Mutating a minibinder against bacterial Ribonuclease N

Target, Ribonuclease N: MGASLSLGLVPDSAQARRSTPQDTELSSPSGLAVAPLSSLPRQAQDVYGRIHQGGPFRYDKDGTVFFNRERALPRQPRGFYREYTVPTPGSRDRGARRIVCGGHELRQPETCFYTEDHYQSFLTIDPRR

Starting binder: QSLRELFEEFYEAMKRAQEGKPDPDDNGPTRAELEEYRRELEAEGELSDENRVYLAAVRLVLQ

Predicted complex (target, then binder):
């Protein structure tokens, strides 16, 4: 269960045999690496919870369609993905941290991803850990 | 959310992206990307409802 983000502090074991990088690393349906929700910055964990509550959100772009222009995320019908800002402490602007969730119900996304480089790379969020 | 509301969201975001003021927080598609997406969607056999609505918005913006 490796991610480019800080490691989570809650010991929810990796199911690693998984070996995969990987395995389970790091395989997910998206083909992207997986990170436990608990391993992400606190602000990301807070925003994840707010998504399931329908807000409130701080920025006008929060909850708007994410167009997946560069196809970094799995191909889905247009409008499947929505973006949300993850605050960066001390930043004067929105920063580069985002959560993107996809699904058919805004408060019950089927999958969510985390980026800290303004959509250039993503990790799949595993909310069970 | 209705398909009509989704169409309007696509259209407004695409129009804003076409109006040319660079804003790193605006993440809508460029005109070149819209042209590519139109070609891809027109070449598919059957479209989901969402993709059909997206294609309609793209066509209106590019017209």
């Amino acid at each position: 269960m490796g991610a480019s983000l800080s490691l989570g502090l809650v010991p929810d074991s990796a199911q690693a045999r998984r070996s995969t990088p990987q395995d389970t690393e790091l395989s997910s349906p998206s083909g992207l690496a997986v990170a436990p929700l608990s391993s992400l910055p606190r602000q990301a964990q807070d925003v994840y919870g707010r998504i399931h509550q329908g807000g409130p959100f701080r920025y006008d772009k929060d909850g708007t369609v994410f167009f997946n222009r560069e196809r970094a995320l799995p191909r889905q019908p247009r409008g499947f993905y929505r973006e949300y800002t993850v605050p960066t402490p001390g930043s004067r602007d929105r920063g580069a941290r985002r959560i993107v969730c996809g699904g058919h119900e805004l408060r019950q996304p089927e999958t969510c991803f985390y980026t800290e480089d303004h959509y250039q790379s993503f990790l799949t969020i595993d909310p069970r850990r | 959310q209705s398909l009509r509301e989704l169409f309007e969201e696509f259209y407004e975001a695409m129009k804003r992206a076409q109006e040319g003021k660079p804003d790193p927080d605006d993440n809508g598609p460029t005109r070149a990307e819209l042209e590519e997406y139109r070609r891809e969607l027109e070449a598919e056999g059957e479209l989901s409802d969402e993709n059909r609505v997206y294609l309609a918005a793209v066509r209106l913006v590019l017209q």

Every structure and binding outcome here is a computed prediction, and none has been measured.

Q: The binder's Phe10, in helix 1, rests against target Val65, Phe67, Arg78 and Gly79, and its Glu36, in helix 2, forms a salt bridge with target Arg71. What happens with Phe10Met and Glu36Asn?

A: Predicted affinity is lower, so the starting sequence remains the working design. The candidate cannot be placed reliably on the target. Losing the aromatic ring, the negative charge or both could be responsible.

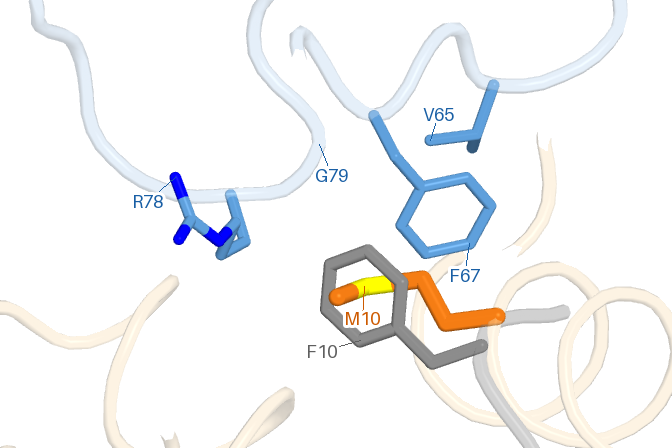
Phe10Met beside target Val65, Phe67, Arg78 and Gly79, with the old side chain gray, the new one orange and target residues blue. These views use one predicted model apiece and draw its polar contacts as dashes; some don't hold up in repeat predictions, and the text doesn't count them.

Q: Binder Glu50, in helix 3, only grazes target Pro77 and Arg78. What does Glu50Pro do?

A: The mutation is computed to be favorable and joins the working design. Proline makes just as little contact, but binder Glu40 gains a salt bridge with target Arg78. Proline restricts the backbone, so it may steady the start of helix 3 and help position its neighbors.

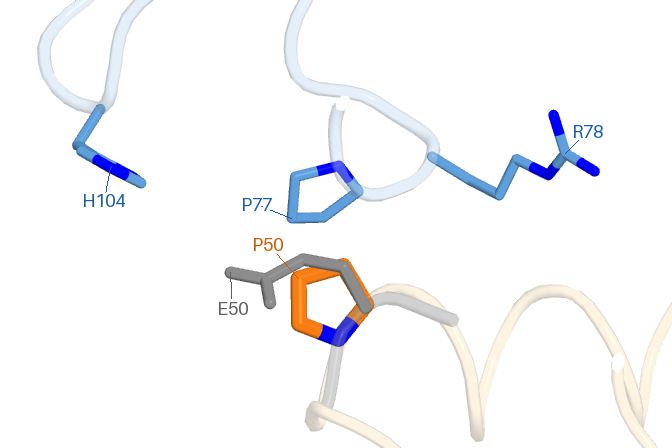
Glu50Pro with target Pro77, Arg78 and His104.

Q: The backbone of Gly28, in a binder loop, hydrogen-bonds to target Arg69, while Glu33 in helix 2 lies against that arginine and pairs with its charge. How do Gly28Gln and Glu33Gln fare?

A: Together they lower predicted affinity. Gln28 keeps the hydrogen bond and Gln33 the packing, but the salt bridge goes. Binder Glu9 also loses its hydrogen bond to target Val65, and binder Asp25 its packing against target Arg94. Neutralizing position 33 is a plausible cause, though replacing the flexible glycine may also matter.

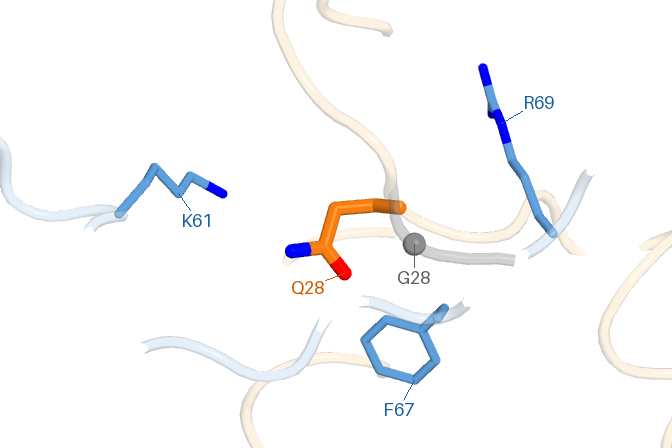
Gly28Gln with target Lys61, Phe67 and Arg69.

Q: Glu36Arg reverses the charge of the binder residue paired with target Arg71. What follows?

A: Predicted affinity is much lower, and no dependable binding arrangement emerges. With the rest of helix 2 as it stands, there may be too little negative charge nearby to accommodate another arginine among the target's own.

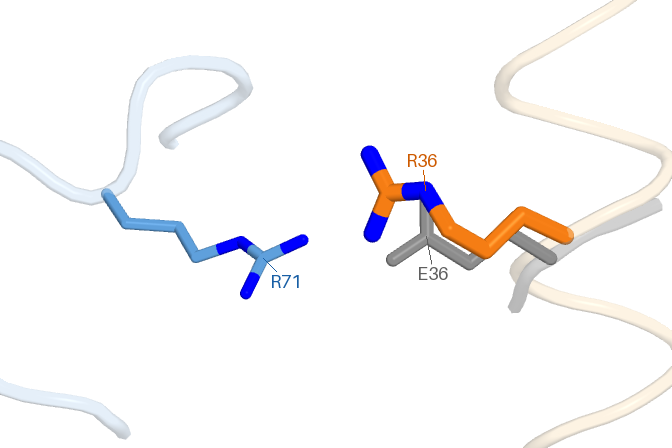
Glu36Arg with target Arg71.

Q: Glu33Asp and Glu36Asp shorten the binder acids that pair with target Arg69 and Arg71, keeping their charges. What is the effect?

A: The pair is computed to be strongly unfavorable, and the binder's placement becomes uncertain. Aspartate is one carbon shorter than glutamate, so lost reach is a possible reason, but this candidate cannot show at which position.

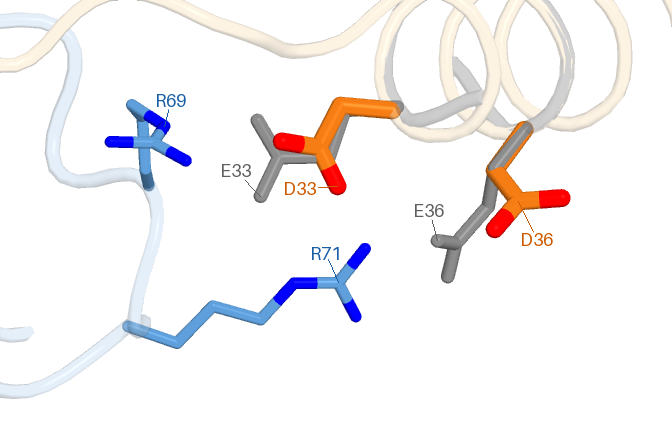
Glu33Asp and Glu36Asp, laid onto the earlier design's pose, with target Arg69 and Arg71.

Q: Binder Arg16, in helix 1, sits near the similarly charged target Lys61. Binder Asn51, in helix 3, touches target Pro77 and hydrogen-bonds to the backbone of target Arg78. What about Arg16Asn with Asn51Asp?

A: This candidate has far lower predicted affinity. Its modelled complex is too uncertain to read, so contacts offer no explanation. Any relief from repulsion at position 16 appears to be outweighed.

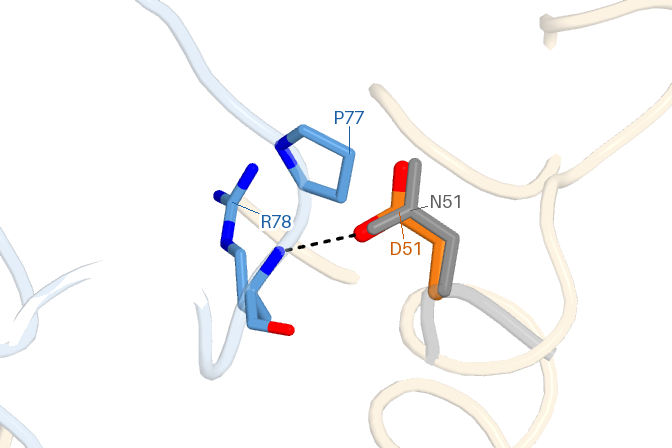
Asn51Asp with target Pro77 and Arg78.

Q: Binder Tyr37, in helix 2, leans on target Arg78. What if Tyr37Asp accompanies Asn51Asp, at the position touching target Pro77 and the Arg78 backbone?

A: Predicted affinity is much higher, and both mutations enter the working design. Asp37 forms a salt bridge with target Arg78, while Asp51 keeps the asparagine's contacts. Binder Glu40 gives up its own bridge to that arginine, and binder Asn27 stops packing against target Phe66. An acid at 37 probably suits this arginine-rich surface, although the two mutations' contributions cannot be separated.

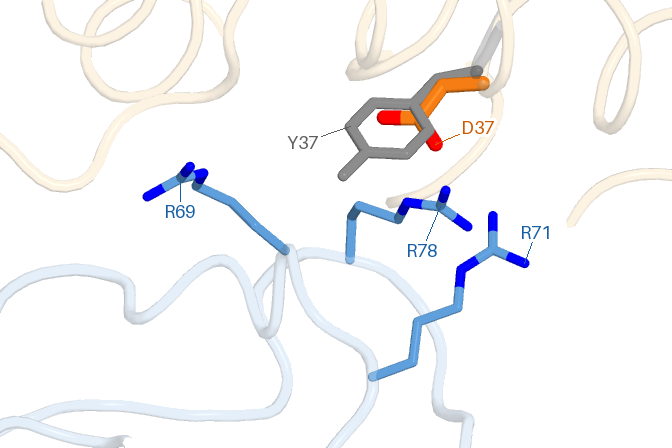
Tyr37Asp with target Arg69, Arg71 and Arg78.

Q: Ser48, in the binder loop before helix 3, just brushes target Pro77. How does the larger, hydrophobic side chain of Ser48Leu fare?

A: It is computed to be unfavorable. Leu48 and binder Pro50 both settle against target Pro77, and binder Asp37 gains a bridge to target Arg69, but binder Glu9 loses its hydrogen bond to the backbone of target Val65. Extra packing here may come at the expense of fit elsewhere.

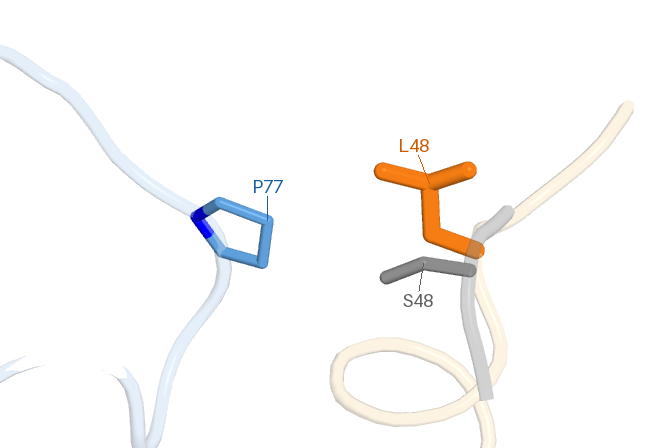
Ser48Leu with target Pro77.

Q: Binder loop residue Pro29 lies against target Phe67, and binder Glu33 packs and pairs with target Arg69. What comes of Pro29Ala and Glu33Gly?

A: Predicted affinity is far lower. Ala29 still touches target Phe67, but binder Phe10 no longer does, and Gly33 offers target Arg69 only a backbone hydrogen bond. Despite some new contacts elsewhere, the lost acid and a floppier loop and helix are likely costs.

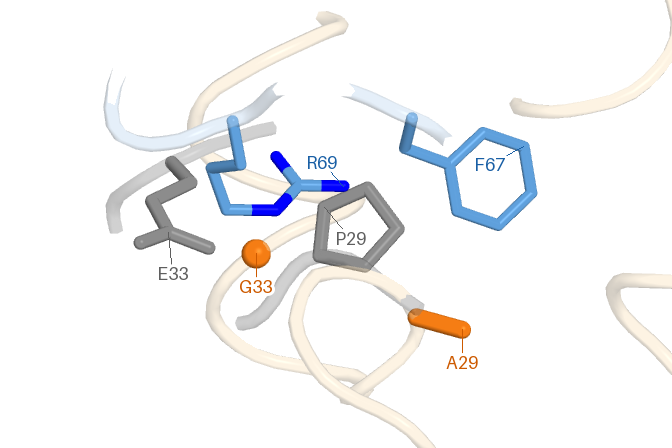
Pro29Ala and Glu33Gly with target Phe67 and Arg69.

Q: What does Glu33Asp do alone, shortening the binder acid that meets target Arg69?

A: Predicted affinity is essentially unchanged, and the working design keeps Glu33. Aspartate preserves both the packing and the salt bridge, suggesting that either length serves. The earlier double-aspartate result therefore probably reflects Glu36Asp or the combination.

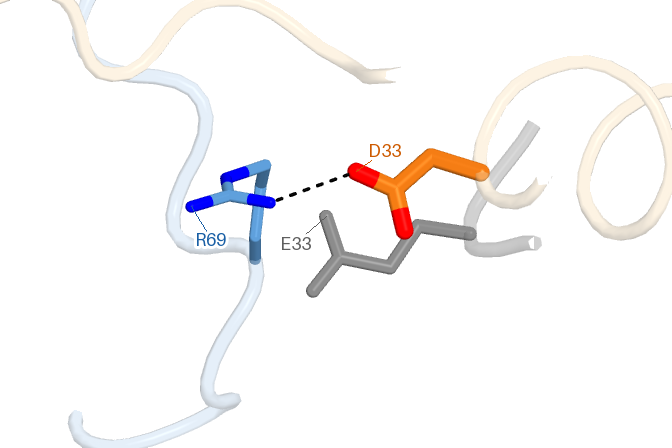
Glu33Asp with target Arg69.

Q: Binder Glu9, in helix 1, touches target Val65, hydrogen-bonds to its backbone and pairs with target Arg82. Binder loop residue Asn27 hydrogen-bonds to target Glu83. How do Glu9Tyr and Asn27His turn out?

A: They are computed to be very unfavorable. Tyr9 keeps the Val65 contacts but loses the salt bridge, and His27 trades its hydrogen bond for packing against target Tyr119. Binder Ala13 also leaves target Phe67. The lost polar pairings may outweigh the contacts gained.

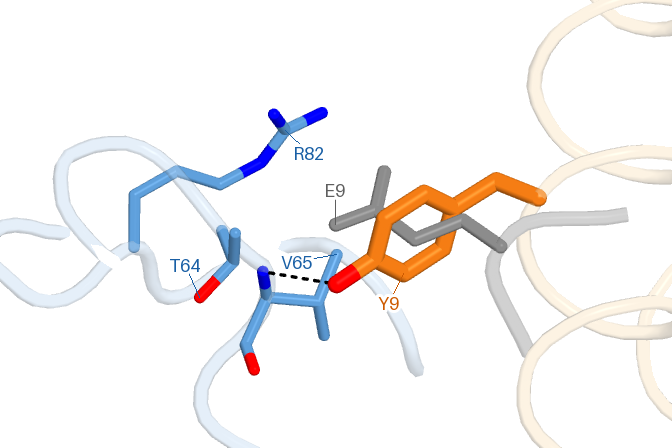
Glu9Tyr with target Thr64, Val65 and Arg82.

Q: Binder Glu33 and Glu36 still pair with target Arg69 and Arg71. What happens when Glu33Asp and Glu36Arg come together?

A: Predicted affinity is higher, and the working design takes both. Asp33 retains the Arg69 contacts. Arg36 hydrogen-bonds to the backbone of target Arg69 and lies along target Arg71 despite their like charges. Since Glu33Asp alone is neutral, the arginine appears to contribute. Its earlier, opposite result comes without binder Asp33, Asp37 or Asp51, and the neighboring Asp37 in particular may now offset its charge.

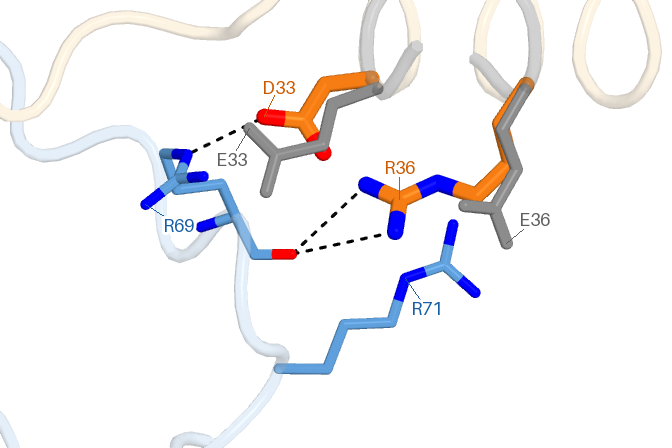
Glu36Arg and Glu33Asp with target Arg69 and Arg71.

Q: Binder Ala13, in helix 1, contacts target Phe67, and binder Ser48 hardly reaches target Pro77. What do Ala13Arg and Ser48Pro bring?

A: The pair is computed to be about neutral and is not kept. Arg13 stays against Phe67 and adds hydrogen bonds to target Thr64 and the Val65 backbone, while Pro48 meets Pro77. Binder Asn27 loses its bond to target Glu83, so gains and losses may cancel.

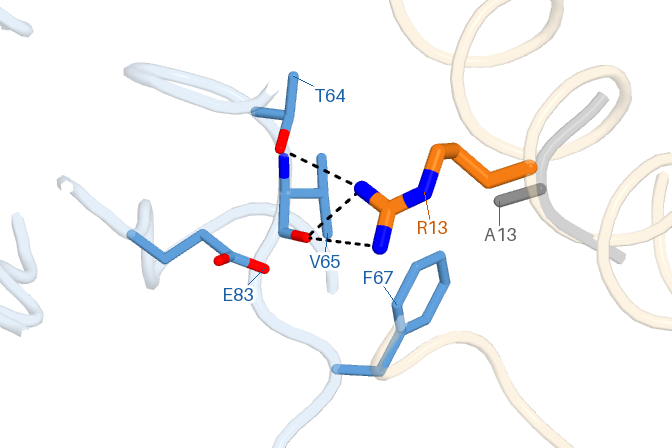
Ala13Arg with target Thr64, Val65, Phe67 and Glu83.

Q: Binder Glu40, in helix 2, bridges target Arg71 and Arg75, and Glu44 in the following loop also pairs with Arg75. What is the result of Glu40Asp and Glu44Ile?

A: Lower predicted affinity results. Asp40 reaches only Arg71, and Ile44 has no lasting contact with the target. Arg75 thus loses both acidic partners, which is the likely cost.

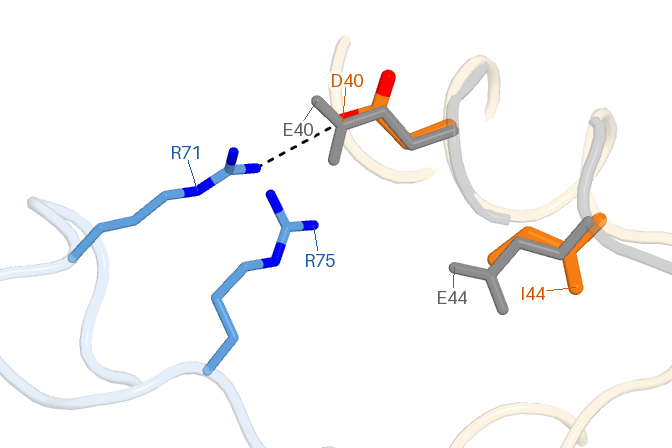
Glu40Asp and Glu44Ile with target Arg71 and Arg75.

Q: Binder Leu6, in helix 1, skims target Val65, Gly79 and Arg82, while binder Asp51 contacts target Pro77 and the Arg78 backbone. How do Leu6Tyr and Asp51Glu compare with the working design?

A: Predicted affinity is much lower. Tyr6 makes only glancing contact, Glu51 loses its hold on the target, and binder Arg36 ends up near the positive target Arg78. The longer acid may not fit at 51, though the bulky tyrosine could share the blame.

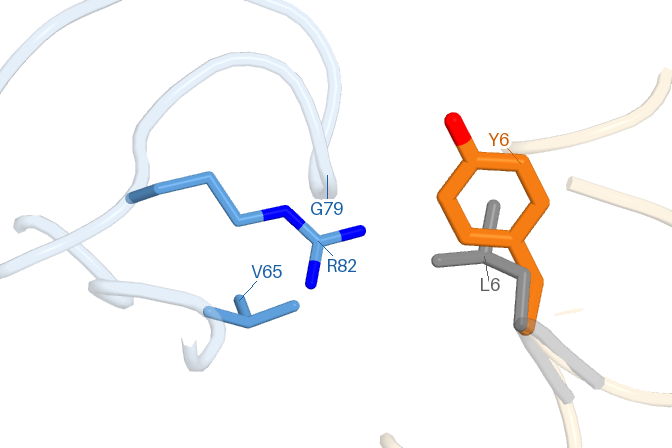
Leu6Tyr with target Val65, Gly79 and Arg82.

Q: Ser2, near the binder's N-terminus, has no consistent target contact, and binder Ala13 touches target Phe67. What about Ser2Thr with Ala13Arg?

A: Predicted affinity stays about level, and neither is adopted. Thr2 remains uninvolved. Arg13 keeps the Phe67 contact and bonds to the backbone of target Val65, while binder Asn27 shifts from target Glu83 to Tyr119, perhaps an even exchange.

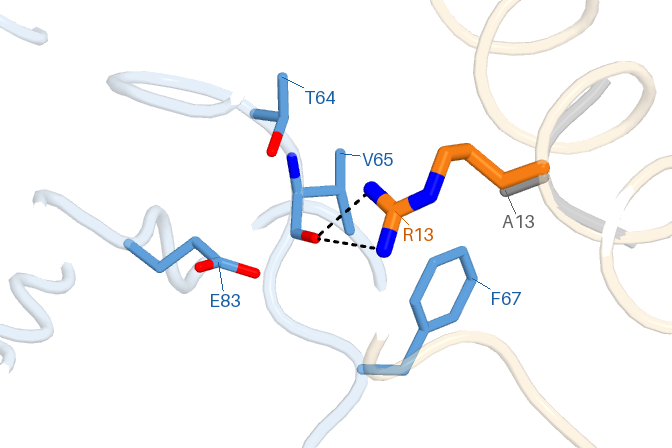
Ala13Arg with target Thr64, Val65, Phe67 and Glu83.

Q: Binder Gly28 now only lightly touches target Phe67 and Arg69. What if Gly28Pro accompanies Ala13Arg, which replaces the alanine resting on Phe67?

A: There is no appreciable change in predicted affinity, so the working design stands. Pro28 remains peripheral, and Arg13 again contacts target Phe67 and the Val65 backbone. Binder Asp23 gains a bridge to target Lys61, but binder Asn27 loses its bond to target Glu83, as in every Arg13 candidate, possibly offsetting the gains.

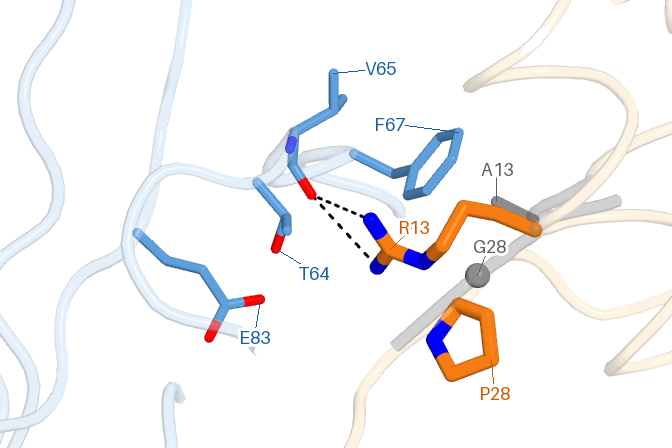
Ala13Arg and Gly28Pro with target Thr64, Val65, Phe67 and Glu83.

The best design overall carries Glu33Asp, Glu36Arg, Tyr37Asp, Glu50Pro and Asn51Asp. Its predicted affinity is much higher than that of the starting binder, and its interface is modelled with confidence.

Final binder: QSLRELFEEFYEAMKRAQEGKPDPDDNGPTRADLERDRRELEAEGELSDPDRVYLAAVRLVLQ

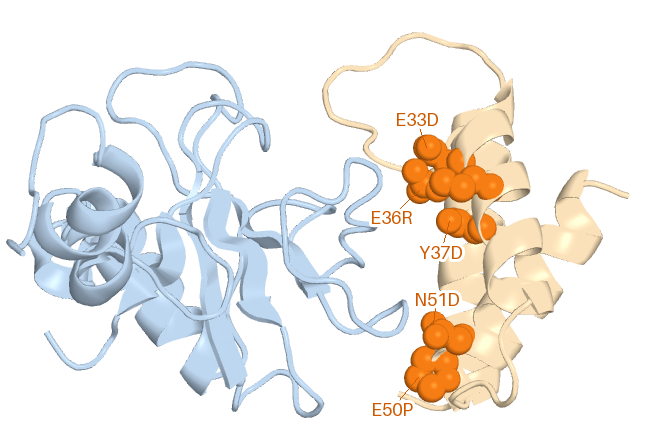
The final complex, with the target pale blue, the binder pale orange and side chains that differ from the start as orange spheres.

Against this target, the predictions favor a binder that meets the many arginines with well-placed acids. Either glutamate or aspartate at binder position 33 serves target Arg69. Binder Asp37 pairs with target Arg71 and Arg78, and glutamates at 40 and 44 reach target Arg75. Elsewhere, binder Glu9 pairs with target Arg82, and binder Asp25 with target Arg94 and Arg98. Arginine at binder position 36 is favored only in the setting that includes Asp33, Asp37 and Asp51.

The favored design also keeps a nonpolar patch, with binder Phe10, Ala13, Pro29 and Tyr54 gathered around target Phe67. It has proline at 50, a short polar side chain at 51 for the backbone of target Arg78, and Asn27 for target Glu83.

The predictions argue against candidates that strip the acids from 9, 33 or 44, shorten Glu40, replace the Phe10 ring or lengthen Asp51, although each of these changes comes paired with another. Added contact alone, as at binder positions 13 and 48, brings no predicted gain.